# Mutating a nanobody against a DUF4333 domain

The target is a DUF4333 domain-containing protein from Actinomycetes, and the sequence here may be just one domain of it. The site takes in part of a helix, neighboring strands and loops, and the C-terminal tail.

Target: MSADSLEDQLADALEKDVGQRPDKVECSGDLEGEVGAEQRCSLTAGPDELGVDVTVTEVDGTDVDFDYVVDQMP

Starting nanobody (VHH): EVQLVESGGGLVQAGGSLRLFCAASGFKARHLPMAWLRQAPGKRREWVALIYNDGSTEYADSVKDRFTISRDNAKNTVSLQMNSLKPEDTAIYFCARYWFTEIDLWGQGTQVTVSS

The two are predicted to dock like this:
């Protein structure tokens, strides 16, 4: 999964899961299509920025499912 | 729609216990920090307990060791176990959600009254 695709899918997942979309998502690189593959991304909302860790949880053909953990908010 | 609904409040004698529940709808509570706050009559709303998205917790000094915040991801609920209750714990208790550094969603509140 390309970094650009991951950024879009992570923003979509946040909007679906929490009802809010960050202003920007930036990922450090691509996400490999293997269970347990990890990627680091950042979220921006107004003046605030937080990191997020992404982990692949399932791969089913071309479908890659992932979970994410947003950094501790101050 | 995104919503928080508190329940479990009531009247209890000093030294007693109550468990409050906060049901989240329209979002998954595990992804964001969740908190309990309270407002006693004539006072400002004050922070009580916080559970972070990684599961770590913090408490106000006045409730530390007596209250426990927890989250049940399967039921999409946040709970506050309140033990050794005191009359000064009497307040409306609110569940809240953080988005980054700000609370962006509040519940309606549930009344807790502790009598001596």
């Amino acid at each position: 999964m390309s970094a650009d695709s991951l950024e879009d899918q992570l923003a979509d997942a946040l909007e679906k899961d929490v009802g809010q979309r960050p202003d920007k998502v930036e990922c450090s690189g691509d996400l490999e299509g293997e269970v347990g593959a990890e990627q680091r991304c950042s979220l921006t909302a107004g003046p605030d920025e937080l990191g997020v860790d992404v982990t692949v949880t399932e791969v089913d053909g071309t479908d890659v499912d992932f979970d994410y953990v947003v950094d501790q908010m101050p | 729609e995104v919503q928080l609904v508190e329940s479990g409040g009531g009247l209890v004698q000093a030294g007693g216990s109550l468990r409050l529940f906060c049901a989240a709808s329209g979002f998954k509570a595990r992804h964001l920090p969740m908190a309990w706050l309270r407002q006693a009559p004539g006072k400002r709303r004050e922070w009580v307990a916080l559970i972070y998205n990684d599961g770590s917790t913090e408490y106000a000094d006045s409730v530390k060791d007596r209250f426990t915040i927890s989250r049940d991801n399967a039921k999409n609920t946040v709970s506050l176990q309140m033990n050794s209750l005191k009359p000064e714990d009497t307040a409306i208790y609110f569940c809240a959600r953080y988005w980054f550094t700000e609370i962006d969603l509040w519940g309606q509140g549930t009344q807790v009254t502790v009598s001596s």

Residues are numbered sequentially along each chain, not by an antibody scheme. All structures and effects on binding are a prediction model's educated guesses, and none has been measured.

Each round mutates the working design, meaning the best binder so far, and is compared with it. At first that is the starting nanobody, which the model cannot place confidently on the target.

## Round 1: Phe27Ile/Ser56Ala/Arg97Leu

Introducing Phe27Ile/Ser56Ala/Arg97Leu into the binder lowers its predicted affinity for the target. The mutations remove an aromatic ring from CDR1, a hydroxyl from CDR2 and a positive charge from CDR3. Neither version docks reliably, so there are no contacts to explain the drop.

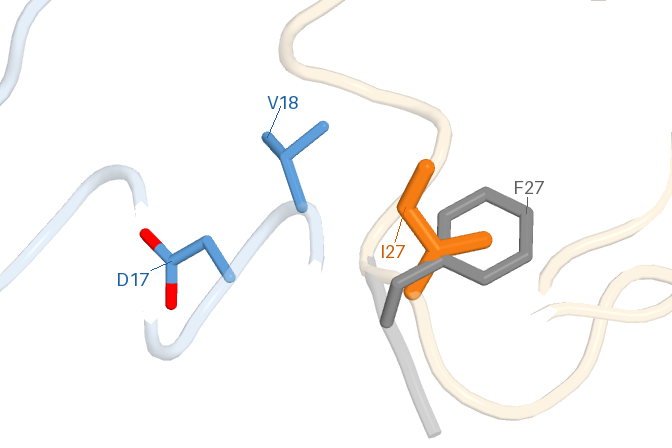
Phe27Ile near target Asp17 and Val18, with the old side chain gray, the new one orange and target residues blue. Only one of the repeated predictions is pictured each time, with dashes for its possible hydrogen bonds; the description keeps to bonds found in a majority of the models.

## Round 2: Arg30Val/Asn53Phe/Arg97Thr

Looking at Arg30Val/Asn53Phe/Arg97Thr, the predicted binding verdict is unfavorable. The binder gives up arginines in CDR1 and CDR3 and gains a hydrophobic ring in CDR2, still without a dependable pose. Both rounds so far remove Arg97, but alongside other mutations, so we can't single it out.

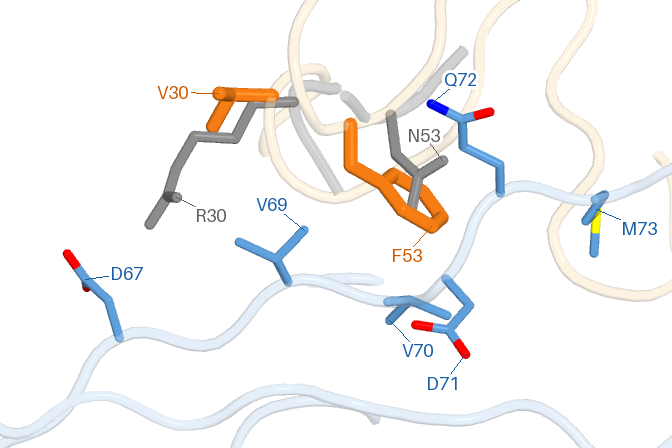
Asn53Phe and Arg30Val with target Asp67 and the stretch from Val69 to Met73.

## Round 3: His31Lys

In this model, His31Lys appears to leave the binder better at binding the target. A defined pose emerges, in which Lys31 of CDR1 forms a salt bridge with target Asp67, hydrogen bonds to the backbone of target Tyr68 and packs against that residue.

Histidine is shorter and mostly uncharged at neutral pH, so lysine's reach and steady positive charge probably help anchor the loop on this acidic protein. This becomes the working design.

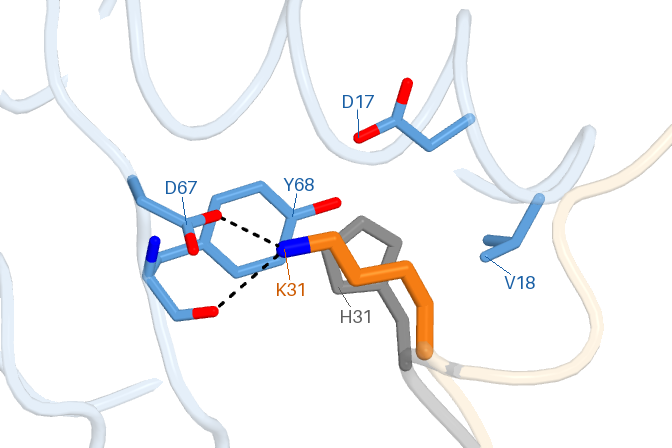
His31Lys with target Asp17, Val18, Asp67 and Tyr68.

## Round 4: Tyr52Glu/Phe100Asp/Asp104Asn

According to the structural model, Tyr52Glu/Phe100Asp/Asp104Asn sharply decreases binding to the target. In the working design, binder Tyr52 rests on target Gln72 and binder Asp104 hydrogen bonds to target Gln20. Phe100, in CDR3, covers a patch made of target Leu43, Thr44, Ala45, Asp48, Glu49 and Leu50.

The variant has no trustworthy pose. Swapping aromatic rings for carboxylates on an acidic target plausibly costs packing and adds repulsion, though the mutations' separate effects are unknown.

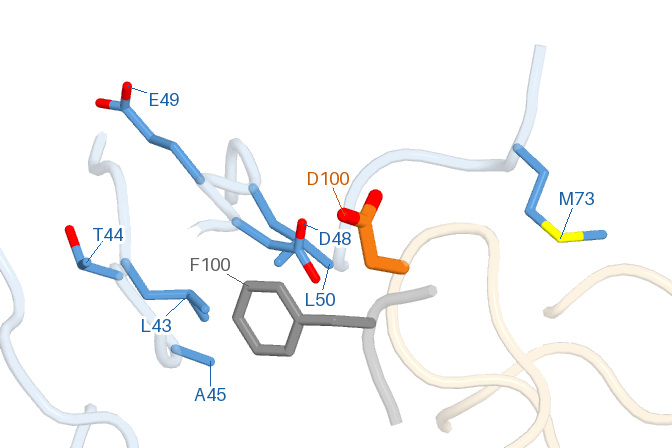
Phe100Asp with target Leu43 to Ala45, Asp48 to Leu50, and Met73.

## Round 5: Phe100Lys

Predicted binding by the Phe100Lys variant trails that of the working design. This mutation alone is enough to unsettle the pose. A lysine might seem a good match for target Asp48 and Glu49, but the patch also contains leucines and an alanine, which likely need the broad nonpolar face of a ring.

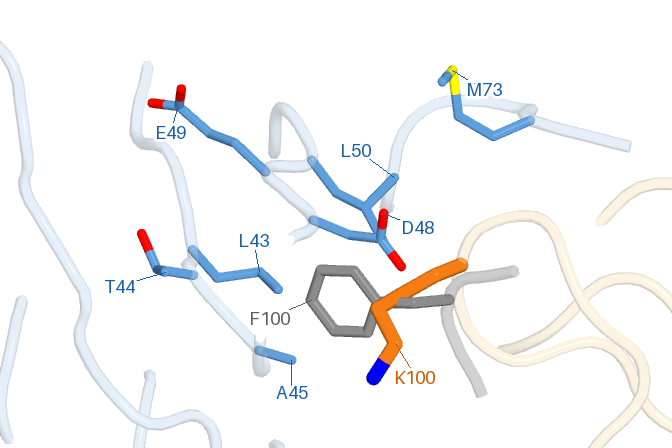
Phe100Lys with target Leu43 to Ala45, Asp48 to Leu50, and Met73.

## Round 6: Trp99Thr

Introducing Trp99Thr into the binder lowers its expected affinity. Trp99 of CDR3 lies across target Gln20, Arg21, Pro22 and Ala45, spanning a loop and a strand. With threonine there, the model can no longer place the binder reliably, presumably because so small a side chain cannot bridge that surface.

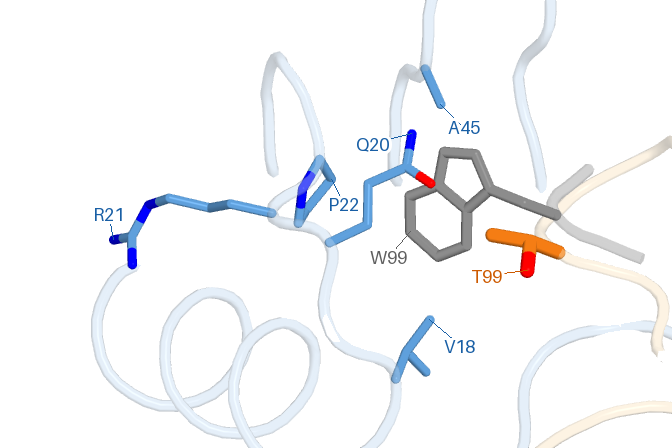
Trp99Thr with target Val18, Gln20, Arg21, Pro22 and Ala45.

## Round 7: Lys31Arg/Tyr52Arg/Tyr98Asn

Looking at Lys31Arg/Tyr52Arg/Tyr98Asn, the computed verdict is neutral. Binder Arg31 keeps lysine's interactions with target Asp67 and Tyr68. It adds a salt bridge to target Asp17, packing on Asp17 and Val18, and a further hydrogen bond to Tyr68. Binder Arg52 leans on target Gln72 as the tyrosine did.

Meanwhile, binder position 98 loses its contact with target Met73, and Trp99 slips off target Arg21. Gains and losses may cancel, and the working design is unchanged.

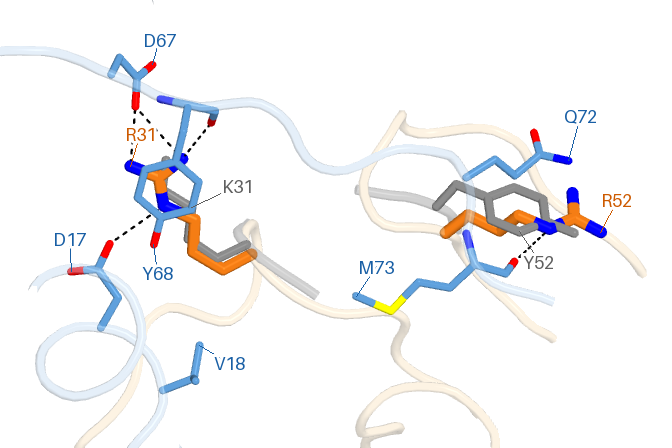
Lys31Arg and Tyr52Arg with target Asp17, Val18, Asp67, Tyr68, Gln72 and Met73.

## Round 8: Arg30Asn

In this model, Arg30Asn seems to leave the binder no better or worse at binding. Arg30 of CDR1 forms a salt bridge with target Asp67, whereas asparagine makes no lasting contact. The bridge may be redundant because binder Lys31 already pairs with that aspartate. The working design keeps Arg30.

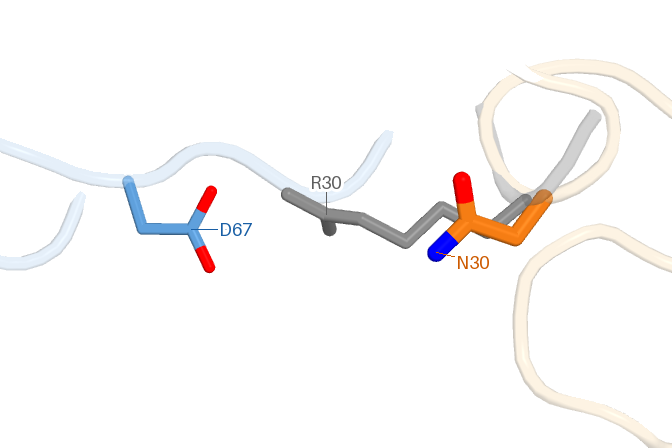
Arg30Asn with target Asp67.

## Round 9: Arg30Phe/Tyr98Asp/Phe100Leu

According to the structural model, Arg30Phe/Tyr98Asp/Phe100Leu decreases binding. The mutations replace the binder residues that meet target Asp67, Met73 and the Leu43/Ala45/Leu50 patch, and the pose becomes uncertain. Since the previous round gave up the Arg30 salt bridge at no evident cost, the smaller side chain at 100 and the new negative charge at 98 are reasonable suspects, but neither is isolated.

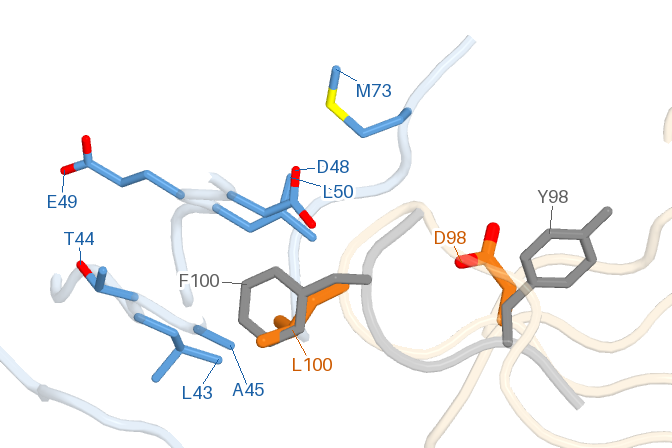
Phe100Leu and Tyr98Asp with target Leu43 to Ala45, Asp48 to Leu50, and Met73.

## Round 10: Tyr98Phe

Modelled binding by the Tyr98Phe variant resembles that of the working design. Removing the hydroxyl from this CDR3 residue ends its steady contact with target Met73, which suggests that the contact contributes little. Tyr98 stays.

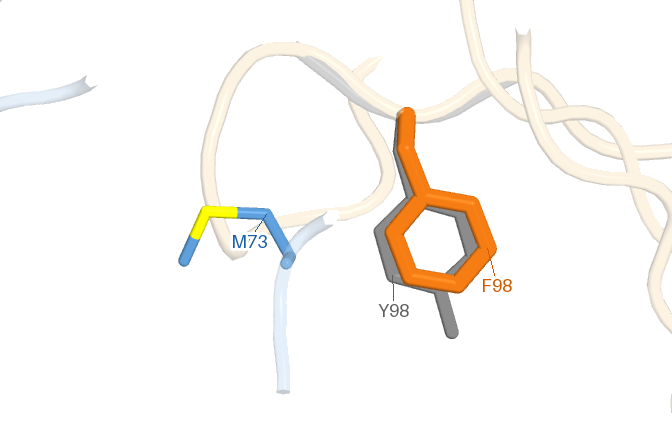
Tyr98Phe with target Met73.

## Round 11: Asp54Arg

Introducing Asp54Arg into the binder raises its predicted affinity. Asp54 of CDR2 packs on target Gln72 and hydrogen bonds to it. Arginine instead forms salt bridges with target Asp53 and Asp71, hydrogen bonds to the backbone of target Val69 and Val70, and packs on Val69. Binder Tyr52 also picks up target Met73.

The charge reversal apparently suits this acidic area well enough to outweigh the nearby positive charge of target Arg40. Arg54 joins the working design.

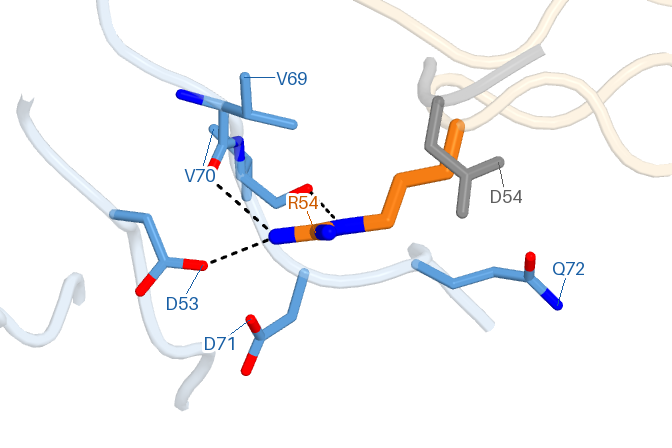
Asp54Arg with target Asp53, Val69, Val70, Asp71 and Gln72.

## Round 12: Pro33Asn/Trp99Tyr/Phe100Tyr

Looking at Pro33Asn/Trp99Tyr/Phe100Tyr, the predicted verdict is strongly favorable. Binder position 33, in CDR1, shifts from target Met73 to Gln72. Tyr99 keeps target Gln20 and Ala45 and trades Arg21 and Pro22 for Val18 on the helix. Tyr100 holds on to target Leu43, Ala45 and Leu50, leaves Asp48, and reaches Val70 and Gln72.

Elsewhere, binder Lys31 gains a backbone hydrogen bond to target Gln72, and binder Arg97 bonds to target Gln20. Binder Tyr52 leaves Gln72, while Arg54 moves away from target Arg40 and loses its bond to Val69.

The interface seems to reseat, with both CDR3 positions still aromatic but now covering different ground. No one mutation can take the credit, and all three are carried forward.

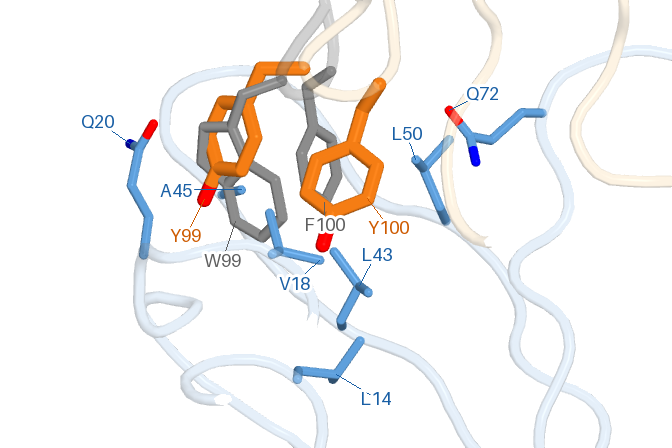
Phe100Tyr and Trp99Tyr with target Leu14, Val18, Gln20, Leu43, Ala45, Leu50 and Gln72.

## Round 13: Tyr98Gly/Tyr100His/Asp104Glu

In this model, Tyr98Gly/Tyr100His/Asp104Glu appears to leave the binder much worse at binding. Binder Tyr98 and Asp104 only graze target Gln72 and Gln20, respectively, whereas Tyr100 is extensively packed. The variant cannot be docked with confidence. Histidine's smaller, more polar ring probably fits the hydrophobic patch poorly, and glycine may also loosen CDR3.

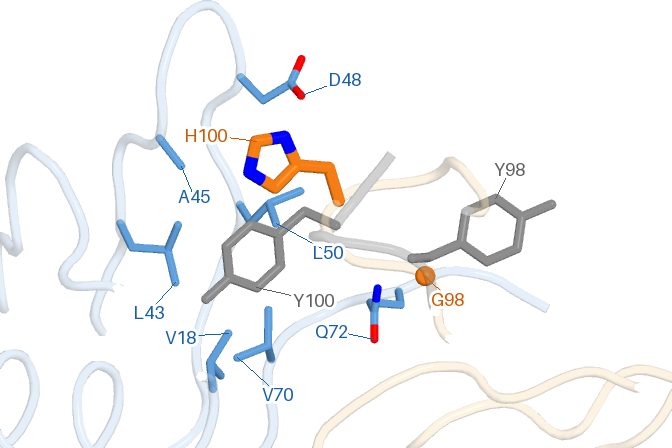
Tyr100His and Tyr98Gly with target Val18, Leu43, Ala45, Asp48, Leu50, Val70 and Gln72.

## Round 14: Leu32Arg

According to the structural model, Leu32Arg greatly decreases binding. Leu32 of CDR1 makes a nonpolar contact with target Val18, and with arginine no reliable pose remains. Positive charge helps at binder positions 31 and 54, where it meets aspartates. Here it probably forces a long, charged group against a hydrophobic spot, and it may disturb the loop too.

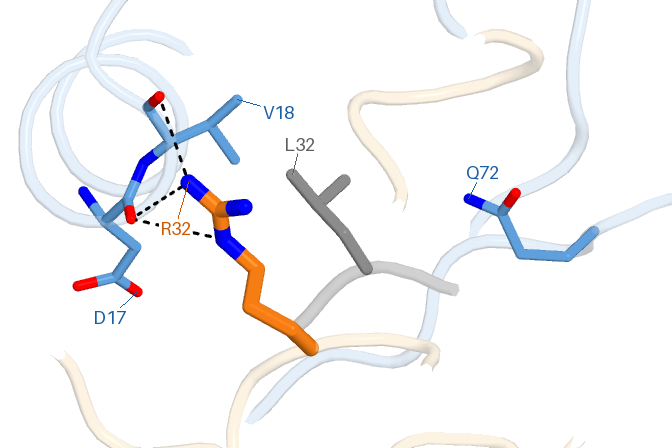
Leu32Arg with target Asp17, Val18 and Gln72.

## Round 15: Glu58Tyr

Computed binding by the Glu58Tyr variant is about level with that of the working design. Neither side chain at this CDR2 position touches the target consistently, which fits the lack of effect. The mutation is not kept in this round.

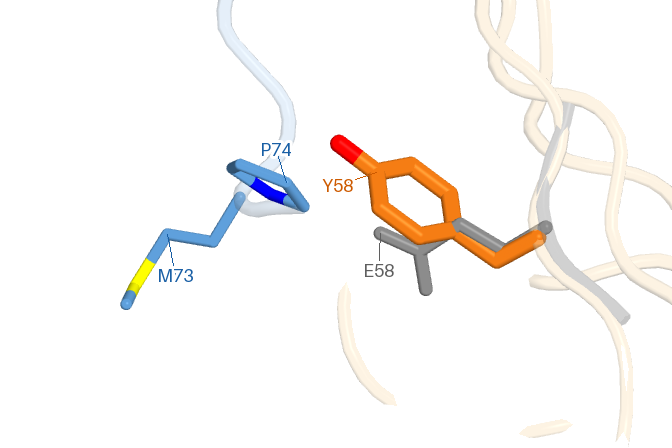
Glu58Tyr with target Met73 and Pro74.

## Round 16: Tyr52Asn/Glu58Tyr/Thr101Val

Introducing Tyr52Asn/Glu58Tyr/Thr101Val raises the binder's predicted affinity. Position 52 gives up packing on target Met73 and, as asparagine, hydrogen bonds to the backbone of target Pro74. Binder Tyr58 and Leu50 now both pack on that proline, and binder Asn33 bonds to the backbone of Met73.

In CDR3, Val101 keeps threonine's packing on target Asp48 without its hydrogen bond. The bonds from binder Lys31 to target Gln72 and from binder Arg97 to target Gln20 also go.

Glu58Tyr made no difference alone, so any benefit from it seems to depend on its partners. Perhaps the smaller Asn52 lets the target's tail settle within the ring's reach. The whole set enters the working design.

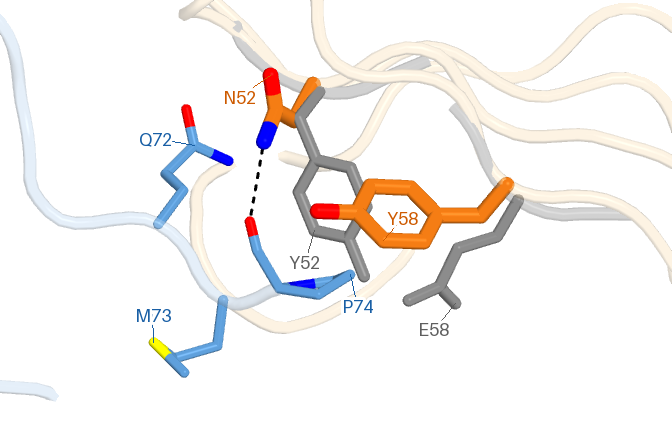
Tyr52Asn and Glu58Tyr with target Gln72, Met73 and Pro74.

## Round 17: Tyr100Leu

Looking at Tyr100Leu, the modelled verdict is strongly unfavorable. Leucine still touches target Leu43 and Leu50 and keeps the backbone hydrogen bond to target Gln72, but it no longer packs on Ala45, Val70 or Gln72. Binder Tyr99 loses target Ala45 as well. Hydrophobicity alone seems insufficient here, since it apparently takes a large ring to span the patch and support the neighboring tyrosine.

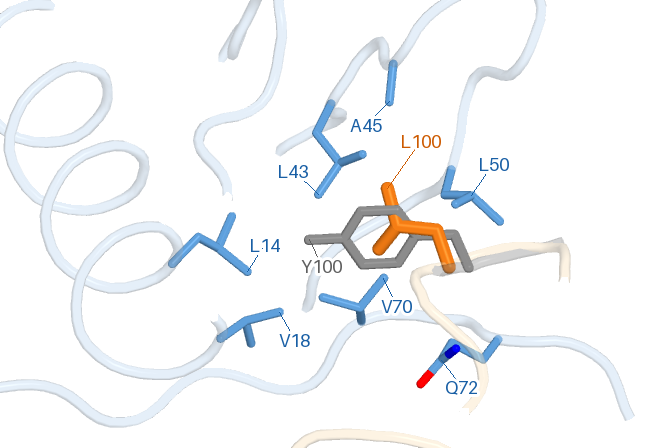
Tyr100Leu with target Leu14, Val18, Leu43, Ala45, Leu50, Val70 and Gln72.

## Round 18: Val101Ala

In this model, Val101Ala appears to leave the binder worse at binding. Valine packs against target Asp48, which alanine hardly reaches. Threonine, similar in shape to valine, also packed there, so side-chain bulk probably matters at this position. Val101 stays.

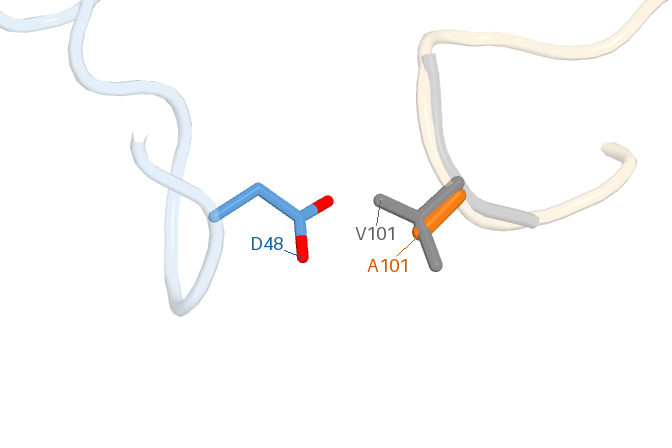
Val101Ala with target Asp48.

## The final design and what the target wants

The best design overall comes from round 16 and carries His31Lys/Pro33Asn/Tyr52Asn/Asp54Arg/Glu58Tyr/Trp99Tyr/Phe100Tyr/Thr101Val. Its predicted binding is far better than the starting nanobody's, and the model is confident of its interface.

Final sequence: EVQLVESGGGLVQAGGSLRLFCAASGFKARKLNMAWLRQAPGKRREWVALINNRGSTYYADSVKDRFTISRDNAKNTVSLQMNSLKPEDTAIYFCARYYYVEIDLWGQGTQVTVSS

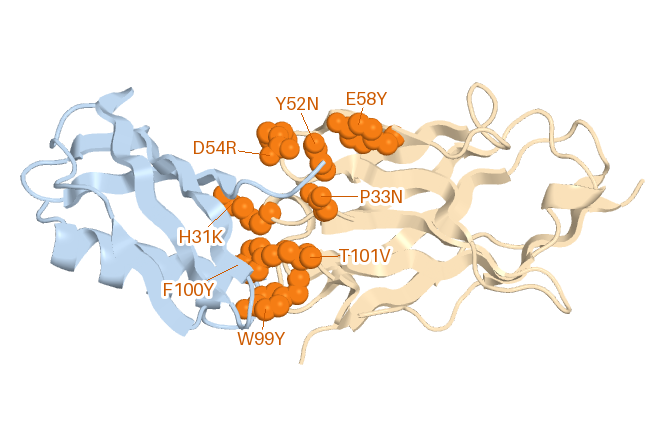
The whole final complex, with the target pale blue, the binder pale orange and side chains that differ from the start as orange spheres.

The predictions favor an interface built around large aromatic side chains at binder positions 99 and 100. Tyr100 covers target Leu43, Ala45, Leu50, Val70 and Gln72, while Tyr99 lies on target Val18, Gln20 and Ala45. Beside them, position 101 does better with valine than alanine against target Asp48.

In CDR1, they favor a long, positively charged side chain at 31, facing target Asp67 and Tyr68, and a nonpolar leucine at 32 on target Val18. Binder Phe27, Lys28 and Arg97 also contact the helix at target Asp17 or Val18, though none was tested alone.

In CDR2, arginine is preferred over aspartate at 54, although its steady contact in the final model is packing on target Val69 rather than the earlier salt bridges. Along the target's C-terminal stretch, binder Asn53, Asn33 and Asn52 hydrogen bond to the backbone of Val70, Met73 and Pro74, respectively, and binder Leu50 and Tyr58 pack on Pro74.

The predictions argue against shrinking the side chains at binder positions 99 to 101 to threonine, leucine and alanine, respectively, and against putting charge at 32 or 100. Acidic as this target is, positive residues seem to help where they reach its aspartates and to hurt where they displace hydrophobic packing.